The binder covered two adjoining surfaces of its target, a GIY-YIG nuclease family protein from the Terrabacteria group. One was an exposed strand edge with its flanking loops, and the other a helical face where aromatic and aliphatic side chains lay among charged ones. The 94-residue minibinder ran a long loop along the strand and set its second and fourth helices against the helical face.

Target sequence: MDQDLHGLEATNKVDWVALAHGGGYLKVGIAQTLEWDGSDRTLGLLQAKWSTCLAFAAGGELRKLYPDHAALPWKIVLSCQSEPDERTKEFVRRAAETTRQEGGDFIIERQWEAG

Starting binder sequence: MSAEEILKLLAKYFGPDEELLSPRDVPLSEENQKEMEEYRKIAEEMSKMPVEKALEYLERVSPRSSRTVSNLLTFDLLWTILLREEEEERERER

Co-folded model of the target and the binder:
């Protein structure tokens, strides 16, 4: 079935890869367009999605798919429409430590407004 | 998906001077999918164990796993400990 990307439900997928502003790093995207409810289920989905993104980025597949950018740093980016709850923020803070051990970073960004 | 639909999707996630490199869903190799499947099976087994046993299990599997899988499993154990501490604290306040 065709599934629109609400990010977290598609835990075995990476939503997108982009060059960040200024071209200084690759963004490996997790899209969240729903409200944050702080539930165990939502955190579990985020954890599963993050683990997929980490394996993709740190495991060499990111560089293989985008060899022209293989020397750039990478960051996993949780792209949100709304401010995450405190449980989600704590998860990201701790998961970012693991992500940095793998040579990247994990950050939260608000959705851009195109005008 | 039409070009217009793709552009609308992109506007939800990017600033005006960022460049999308991927299709909407990034294609993952069979090798990556197999690695993640193995990781998730190990993580599920660990989730059914007491923390001490899960740590012993992690020590056995870690040398045979990639660095990334080992780090993920380590995070999973630590995160599980934190979540149990939160639950125990909530129960004490009842």
């Amino acid at each position: 079935m065709d599934q629109d990307l609400h990010g977290l439900e598609a835990t075995n997928k990476v939503d997108w890869v982009a060059l960040a502003h200024g071209g200084g790093y690759l963004k490996v995207g997790i899209a969240q367009t729903l409200e944050w409810d702080g539930s165990d289920r939502t955190l579990g989905l985020l954890q599963a999605k993050w683990s997929t993104c980490l394996a993709f980025a740190a495991g060499g597949e990111l560089r293989k798919l985008y060899p022209d950018h293989a020397a750039l740093p990478w960051k996993i980016v949780l792209s949100c429409q709304s401010e995450p709850d405190e449980r989600t923020k704590e998860f990201v803070r701790r998961a970012a430590e693991t992500t940095r051990q793998e040579g990247g970073d994990f950050i939260i960004e608000r959705q851009w407004e195109a005008g | 998906m039409s070009a217009e639909e793709i552009l609308k999707l992109l506007a939800k996630y990017f600033g005006p001077d960022e460049e999308l490199l991927s299709p909407r869903d990034v294609p993952l190799s069979e090798e990556n999918q197999k690695e993640m499947e193995e990781y998730r099976k190990i993580a599920e087994e660990m989730s059914k164990m007491p923390v001490e046993k899960a740590l012993e299990y992690l020590e056995r599997v870690s040398p045979r796993s990639s660095r990334t899988v080992s780090n993920l499993l380590t995070f999973d154990l630590l995160w599980t400990i934190l979540l149990r501490e939160e639950e125990e604290e909530r129960e004490r306040e009842r």

All structures and effects on binding described here were computed predictions, not measurements. Each variant was made from the best design up to that point, called the parent, and all changes were to the binder.

## Variant 1

Tyr39His, Phe75Gln and Asp76Tyr made the predicted hold on the target far looser. In the parent, Tyr39 of helix 2 rested on target Ser51. On helix 4, Phe75 sat among target Trp50, Phe91, Arg94 and Ala95, and Asp76 hydrogen-bonded to target Gln47. The variant could not be placed reliably, so its contacts were unknown, though glutamine seemed a poor match for that largely hydrophobic pocket.

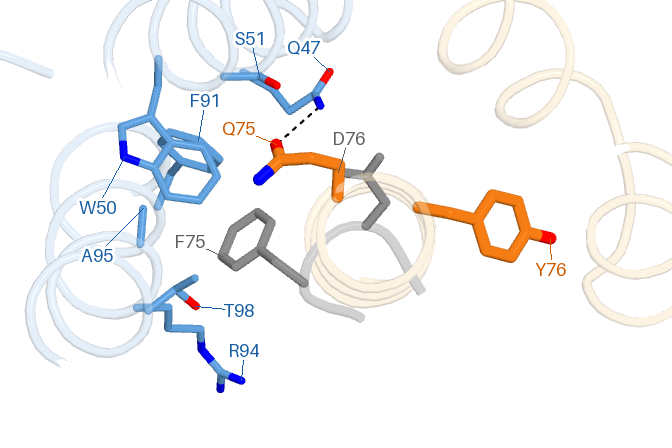
Phe75Gln and Asp76Tyr near target Gln47, Trp50 and Phe91, with old side chains gray, new ones orange and target residues blue. In every panel, a dashed line is a polar contact in that particular model; the text follows the consensus of the predictions, so the two can differ.

## Variant 2

Introduced into helix 4, Thr68Met, Asp76Leu and Leu82Gln were a large setback for predicted binding. Met68 reached target Ala55 but lacked threonine's hydrogen bond to target Glu102, and Leu76 gave up the bond to target Gln47. Gln82 hydrogen-bonded to target Arg94, where leucine had only leaned. Putting nonpolar side chains opposite polar partners may have outweighed that gain.

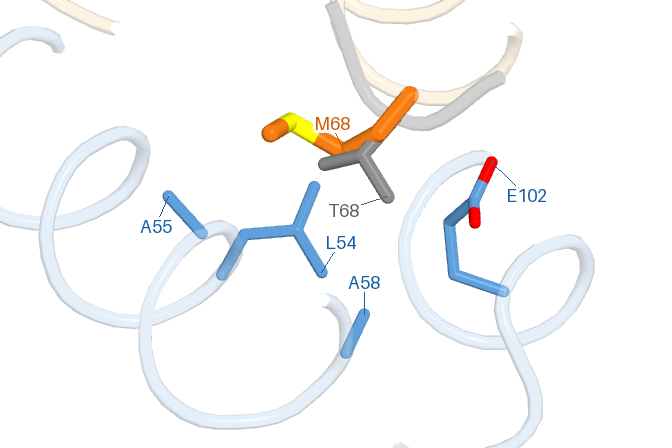
Thr68Met beside target Leu54, Ala55 and Glu102.

## Variant 3

The binder with Tyr13Phe, Pro23Ser and Phe75Asn was expected to bind far less avidly than the parent. Phe13, in helix 1, stayed against target Trp16 and Ala31, and loop position 23 remained marginal. Asn75 kept target Trp50 and hydrogen-bonded to target Thr98, but lost the rest of the pocket. Removal of the ring at 75 was the likeliest cause.

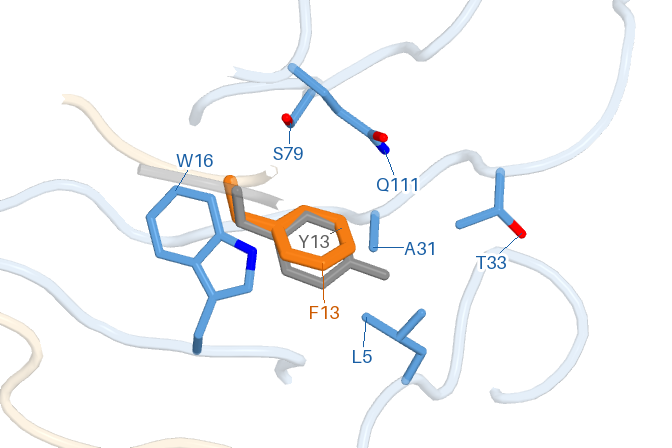
Tyr13Phe among target Trp16, Ala31, Thr33 and Ser79.

## Variant 4

Judged against the parent, Leu21Phe, Arg40Trp, Asp76Asn and Trp79Phe diminished modelled binding. In the loop, Phe21 kept its backbone pairing with target Val17 and reached target Leu26. Trp40, in helix 2, lost arginine's hydrogen bonds to target Ala48 and Thr52, and Asn76 only grazed target Gln47. The smaller Phe79 kept target Phe91 but released target Glu90 and Arg94. Any of these losses could have mattered.

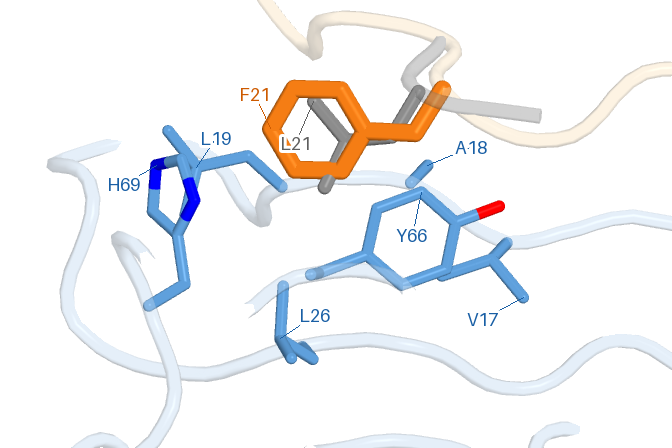
Leu21Phe near target Val17, Leu26, Tyr66 and His69.

## Variant 5

For Leu9Ala, Asp25Pro and Leu82Val, the prediction was improved binding, and this variant became the parent. Position 9 had no lasting target contact before or after, and Val82 lay against target Arg94 as leucine had. Where Asp25 had only brushed target Lys13, Pro25 settled against target His6 and Lys13. Proline may also have stiffened the loop, although its contribution was not isolated.

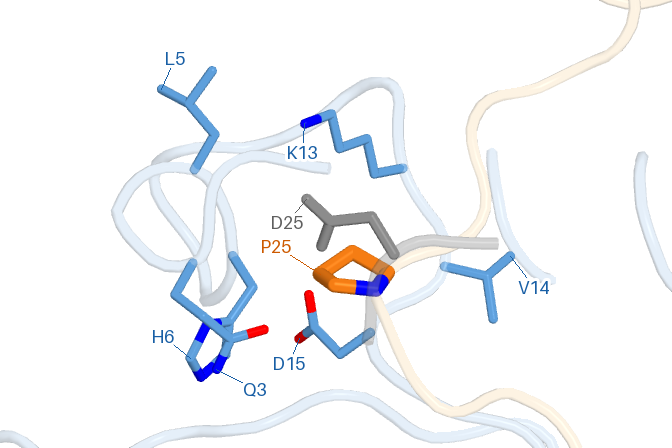
Asp25Pro beside target His6, Lys13 and Asp15.

## Variant 6

With Phe14Leu, Glu18Lys, Ser22Ile and Tyr39Val, the computed hold was looser. Loop residue Glu18 had formed a salt bridge with target Lys27 and a hydrogen bond to the backbone of target His21. Lys18 made neither, plausibly because like charges repelled. Ile22 lost its pairing with target Val17, and Val39 no longer reached target Ser51, although Leu14 gained contact with target Trp16.

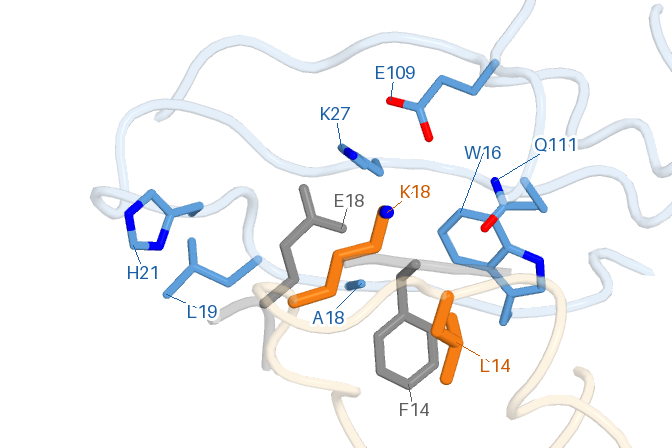
Glu18Lys and Phe14Leu near target Trp16, His21 and Lys27.

## Variant 7

Introduced together, Gly15Glu, Glu18Asp, Leu20Val and Asn71Arg were about neutral for predicted binding and were not kept. Asp18 preserved the bonds to target Lys27 and His21, and position 20 stayed peripheral. On helix 4, Arg71 exchanged a hydrogen bond to target Glu102 for a salt bridge. Glu15 bonded to target Gln111 but approached the like charge of target Glu109, so gains and costs may have cancelled.

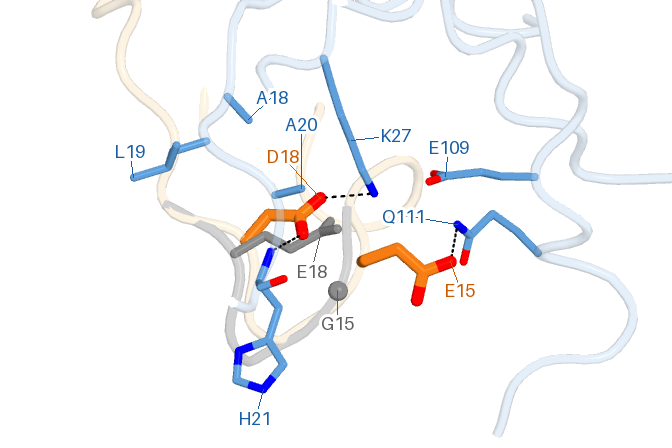
Glu18Asp and Gly15Glu near target His21, Lys27, Glu109 and Gln111.

## Variant 8

The binder with Glu18Asp, Leu21Ile and Asn71Arg was expected to bind about as avidly as the parent, which stayed in place. Asp18 and Arg71 again paired with target Lys27 and Glu102, respectively. Ile21 held target Val17 and Tyr66 while losing target Ala18. The extra salt bridge at 71 again brought no evident benefit, perhaps because water competes well for surface charges.

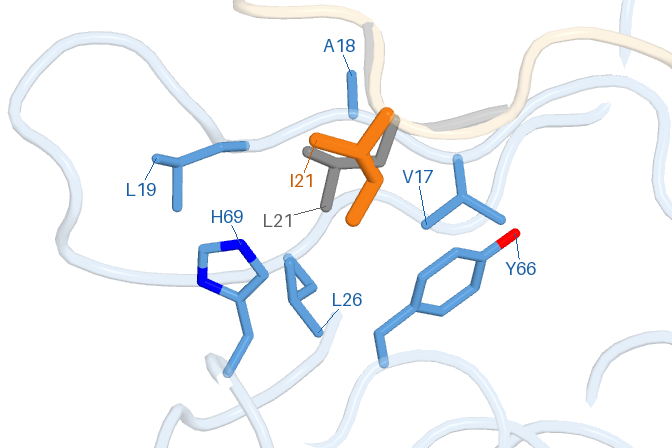
Leu21Ile beside target Val17, Ala18 and Tyr66.

## Variant 9

Compared with the parent, Leu10Lys, Phe14Val, Glu18Thr and Leu21Tyr conferred diminished binding in the prediction. Lys10 bonded to the backbone of target Asp15, Val14 met target Trp16, and Tyr21 extended to target Leu26 and hydrogen-bonded to target His69. The short, uncharged Thr18, however, lost the bonds to target Lys27 and His21, which may have cost more than the additions returned.

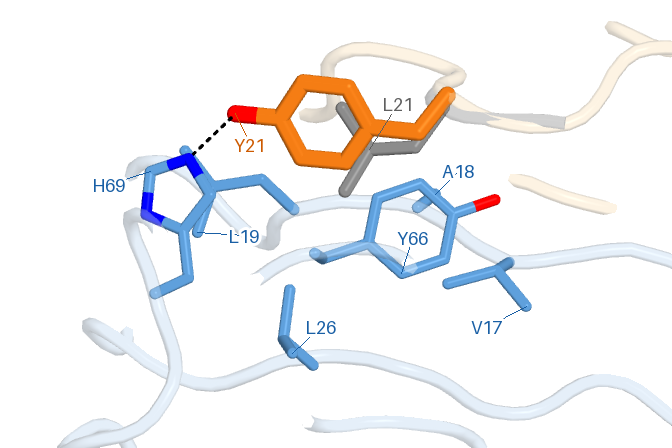
Leu21Tyr among target Leu19, Leu26, Tyr66 and His69.

## Variant 10

Ile6Asn, Pro16Tyr, Pro25His and Arg67Val loosened the modelled hold. Position 6 stayed clear of the target, while Tyr16 traded target Trp112 for target Trp16, Ala18, Lys27 and Glu109. His25 lost proline's seat on target His6 and Lys13, and Val67, on helix 4, could not keep the salt bridge to target Glu102. Either loss was a plausible cause.

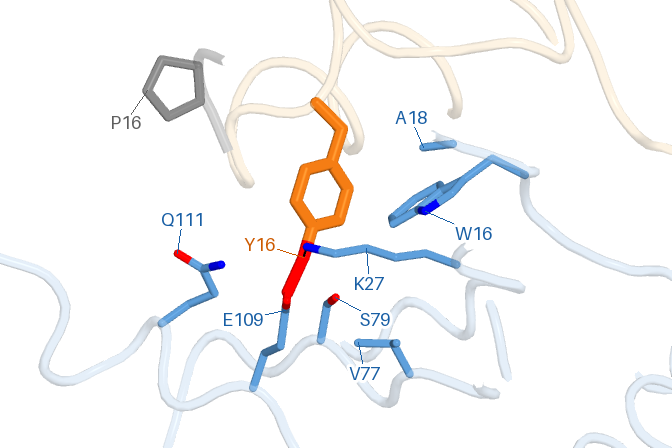
Pro16Tyr near target Trp16, Lys27 and Glu109, with the old binder laid onto the new pose.

## Variant 11

Introduced into the parent, Met1Val, Pro27Tyr and Leu83Tyr were a setback for computed binding. Position 1 remained away from the interface. Both tyrosines added hydrogen bonds at formerly marginal sites, Tyr27 to target Lys13 and Tyr83 to target Asp40. Binder Glu86 lost its salt bridge to target Arg87, and binder Tyr13 its bond to target His6, but the contacts gave no clear explanation.

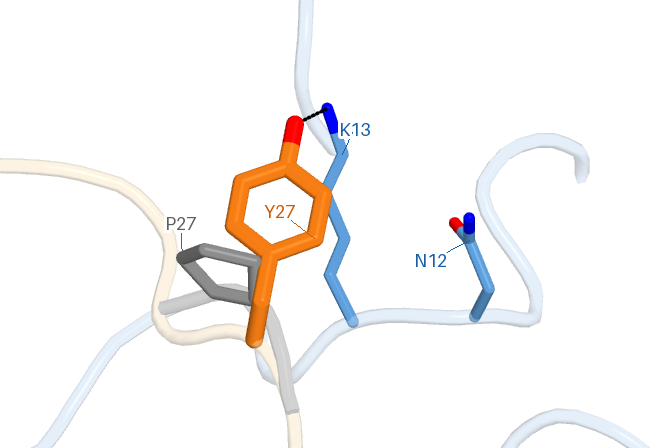
Pro27Tyr beside target Asn12 and Lys13.

## Variant 12

The binder carrying Glu19Tyr, Pro25Tyr, Arg40Asn and Val82Glu was predicted to bind less avidly than the parent. Tyr19 kept the backbone pairing with target Leu19, but Tyr25 left target His6 and Lys13. Asn40, probably too short, lost arginine's bonds to target Ala48, Ser51 and Thr52. Glu82 gained a salt bridge with target Arg94, perhaps offset by nearby target Glu90.

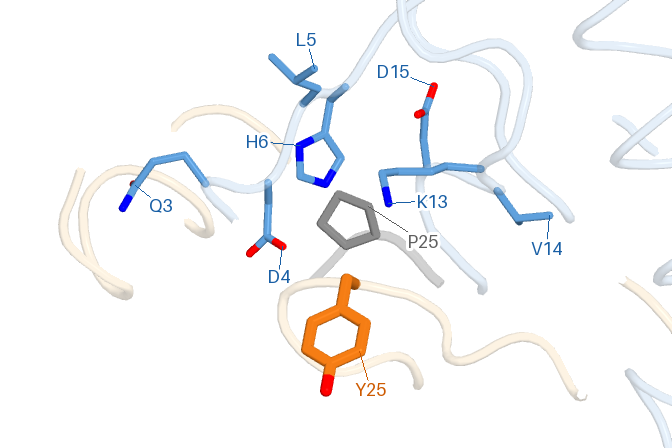
Pro25Tyr near target His6 and Lys13.

## Variant 13

With Glu18Asp, Leu21Phe and Phe75Asp, the binder was expected to bind far less avidly. Asp18 kept its salt bridge to target Lys27, and Phe21 spread onto target Leu19, Leu26 and His69. Asp75 formed a salt bridge with target Arg94 but lost target Phe91 and Ala95. Since Asp18 had appeared in neutral variants and Phe21 in a milder setback, suspicion fell mainly on placing a charge in the aromatic pocket.

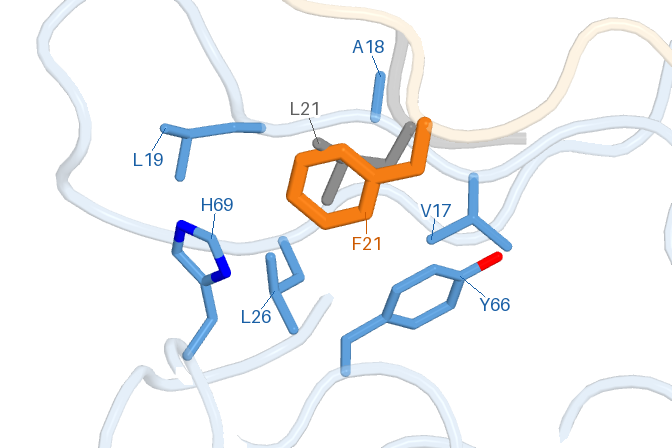
Leu21Phe among target Leu19, Leu26, Tyr66 and His69.

## Variant 14

Judged against the parent, Glu5Pro, Phe14Leu, Asp17Asn and Glu18Asp improved predicted binding, and all were carried forward. Leu14 lay against target Trp16, whereas phenylalanine had only skimmed target Trp112. Asn17 still touched target His21, without the hydrogen bond, and Asp18 retained target Lys27. Position 5 made no lasting contact, but binder Ile6 now met target Asp4, and binder Leu10 met target His6 and Trp16. Better seating of helix 1 may have explained the gain.

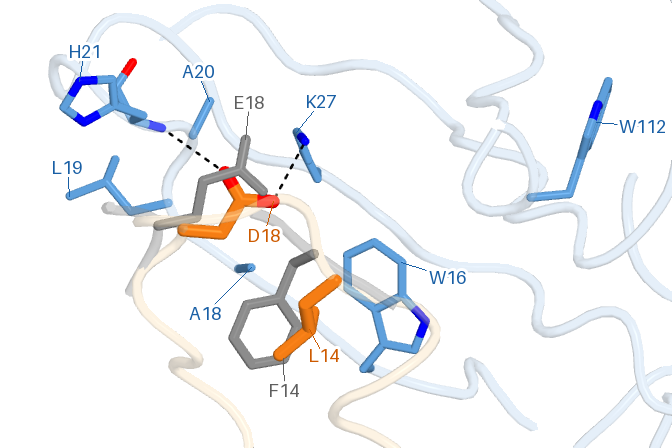
Glu18Asp and Phe14Leu beside target Trp16, His21 and Lys27.

## Variant 15

For Leu14Tyr, Arg24Tyr, Val26Gln and Leu28Gln, the prediction was weakened binding relative to the new parent. Tyr14 stayed on target Trp16, but Tyr24 lost a salt bridge to target Asp4. Both glutamines withdrew from target Phe56, and position 26 also lost its backbone pairing with target Val14. Polar amides presumably covered that aromatic ring less well than valine and leucine had.

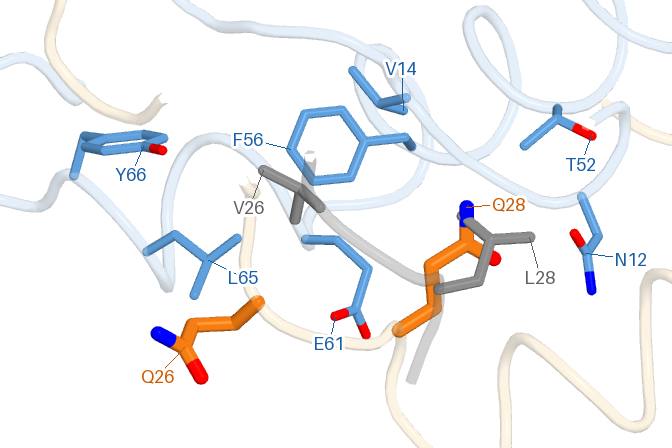
Leu28Gln and Val26Gln near target Val14, Phe56, Glu61 and Leu65.

## Variant 16

Ile6Leu, Val26Leu and Arg40Glu left the predicted hold looser. Leu26 preserved valine's contacts with target Val14 and Phe56, while Leu6 largely slipped off target Asp4 and His6. Arg40 had hydrogen-bonded to target Asn12, Ser51, Thr52 and the Ala48 backbone. Glutamate, which cannot donate such bonds, made no lasting contact, and this was probably the main loss.

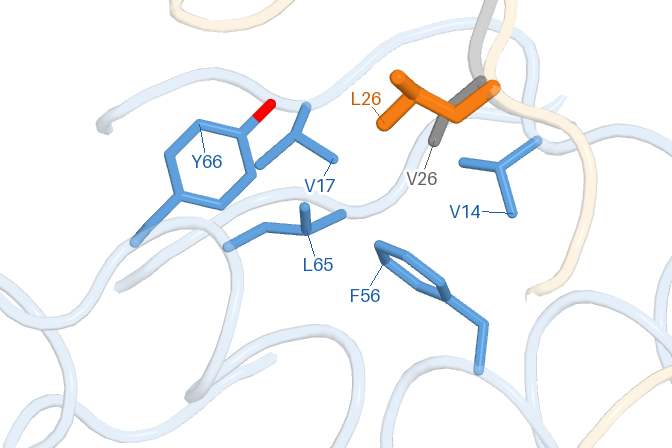
Val26Leu beside target Val14 and Phe56.

## Variant 17

Introduced together, Asn17Leu, Asp18Glu and Arg40Lys were a setback for modelled binding. Leu17 still touched target His21, and Glu18 kept the salt bridge to target Lys27, though not the bond to the target His21 backbone. Lys40 lost arginine's whole network despite sharing its charge, suggesting that the site needed the branched guanidinium group and its several hydrogen-bond donors.

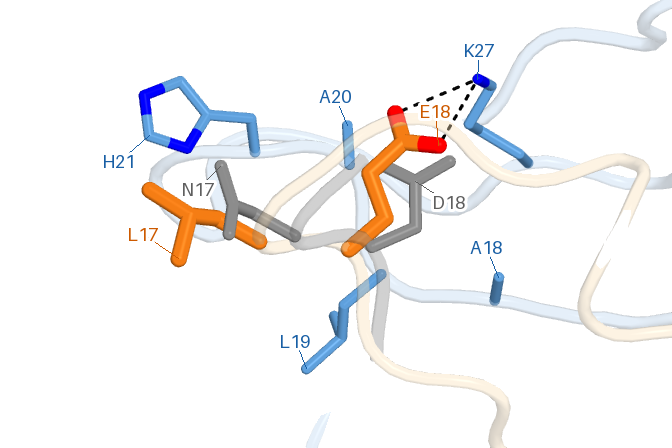
Asp18Glu and Asn17Leu near target Ala20, His21 and Lys27.

## Variant 18

The binder with Lys12Ala, Asn17Val, Leu21Phe and Leu28Met was expected to bind less avidly than the parent. Ala12 kept only its backbone bond to target Gln81, and Met28 matched leucine on target Thr52 and Phe56. Val17 moved from target His21 to target Ala18 and Lys27, and Phe21 reached target Leu26 and His69. Binder Asp18 lost its bond to target His21, so the loop may have shifted unfavorably.

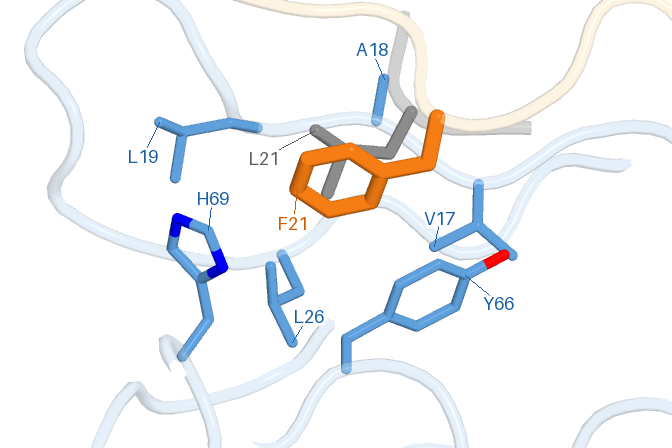
Leu21Phe near target Val17, Leu26, Tyr66 and His69.

## The resulting design

Variant 14 had the best predicted binding overall. It carried Leu9Ala, Asp25Pro and Leu82Val from variant 5, along with Glu5Pro, Phe14Leu, Asp17Asn and Glu18Asp, and its interface was modelled with confidence.

Final binder sequence: MSAEPILKALAKYLGPNDELLSPRPVPLSEENQKEMEEYRKIAEEMSKMPVEKALEYLERVSPRSSRTVSNLLTFDLLWTIVLREEEEERERER

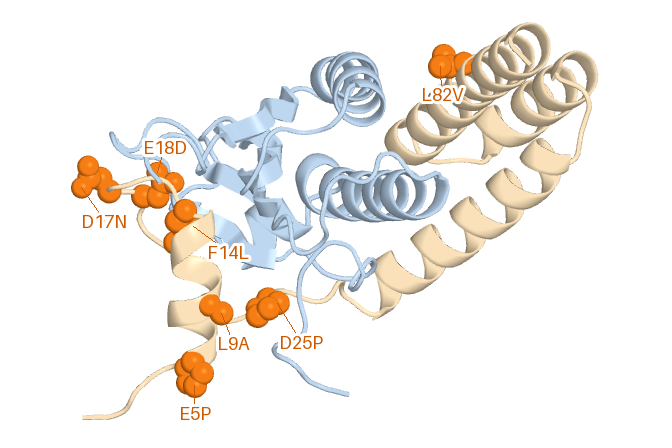
The whole final complex, with the target pale blue, the binder pale orange and side chains that differ from the start as orange spheres.

## What the target wanted

Changes always came in groups, so preferences at single positions were inferences. On the helical face, the predictions most clearly favored phenylalanine at binder position 75, against target Trp50 and Phe91. Every variant with a polar or charged residue there fared far worse. They also favored arginine at 40, bonding around target Ser51 and Thr52, where even lysine was no substitute. Binder Asp76 opposite target Gln47 looked worth keeping, as did Arg67 and Thr68 opposite target Glu102, on thinner evidence.

Along the strand, the predictions favored intact backbone pairing through binder positions 19, 21, 22 and 26, and an acidic side chain at 18 for target Lys27. They leaned toward proline at 25, aliphatic residues at 26 and 28 over target Phe56 and, tentatively, leucine at 14 against target Trp16. Leucine or isoleucine appeared sufficient at 21, where aromatic rings touched more of the target yet occurred only in variants predicted to bind less well. Overall, the predictions favored tuning the first helix and the loop, and avoiding changes that bought new contacts at the expense of these anchors.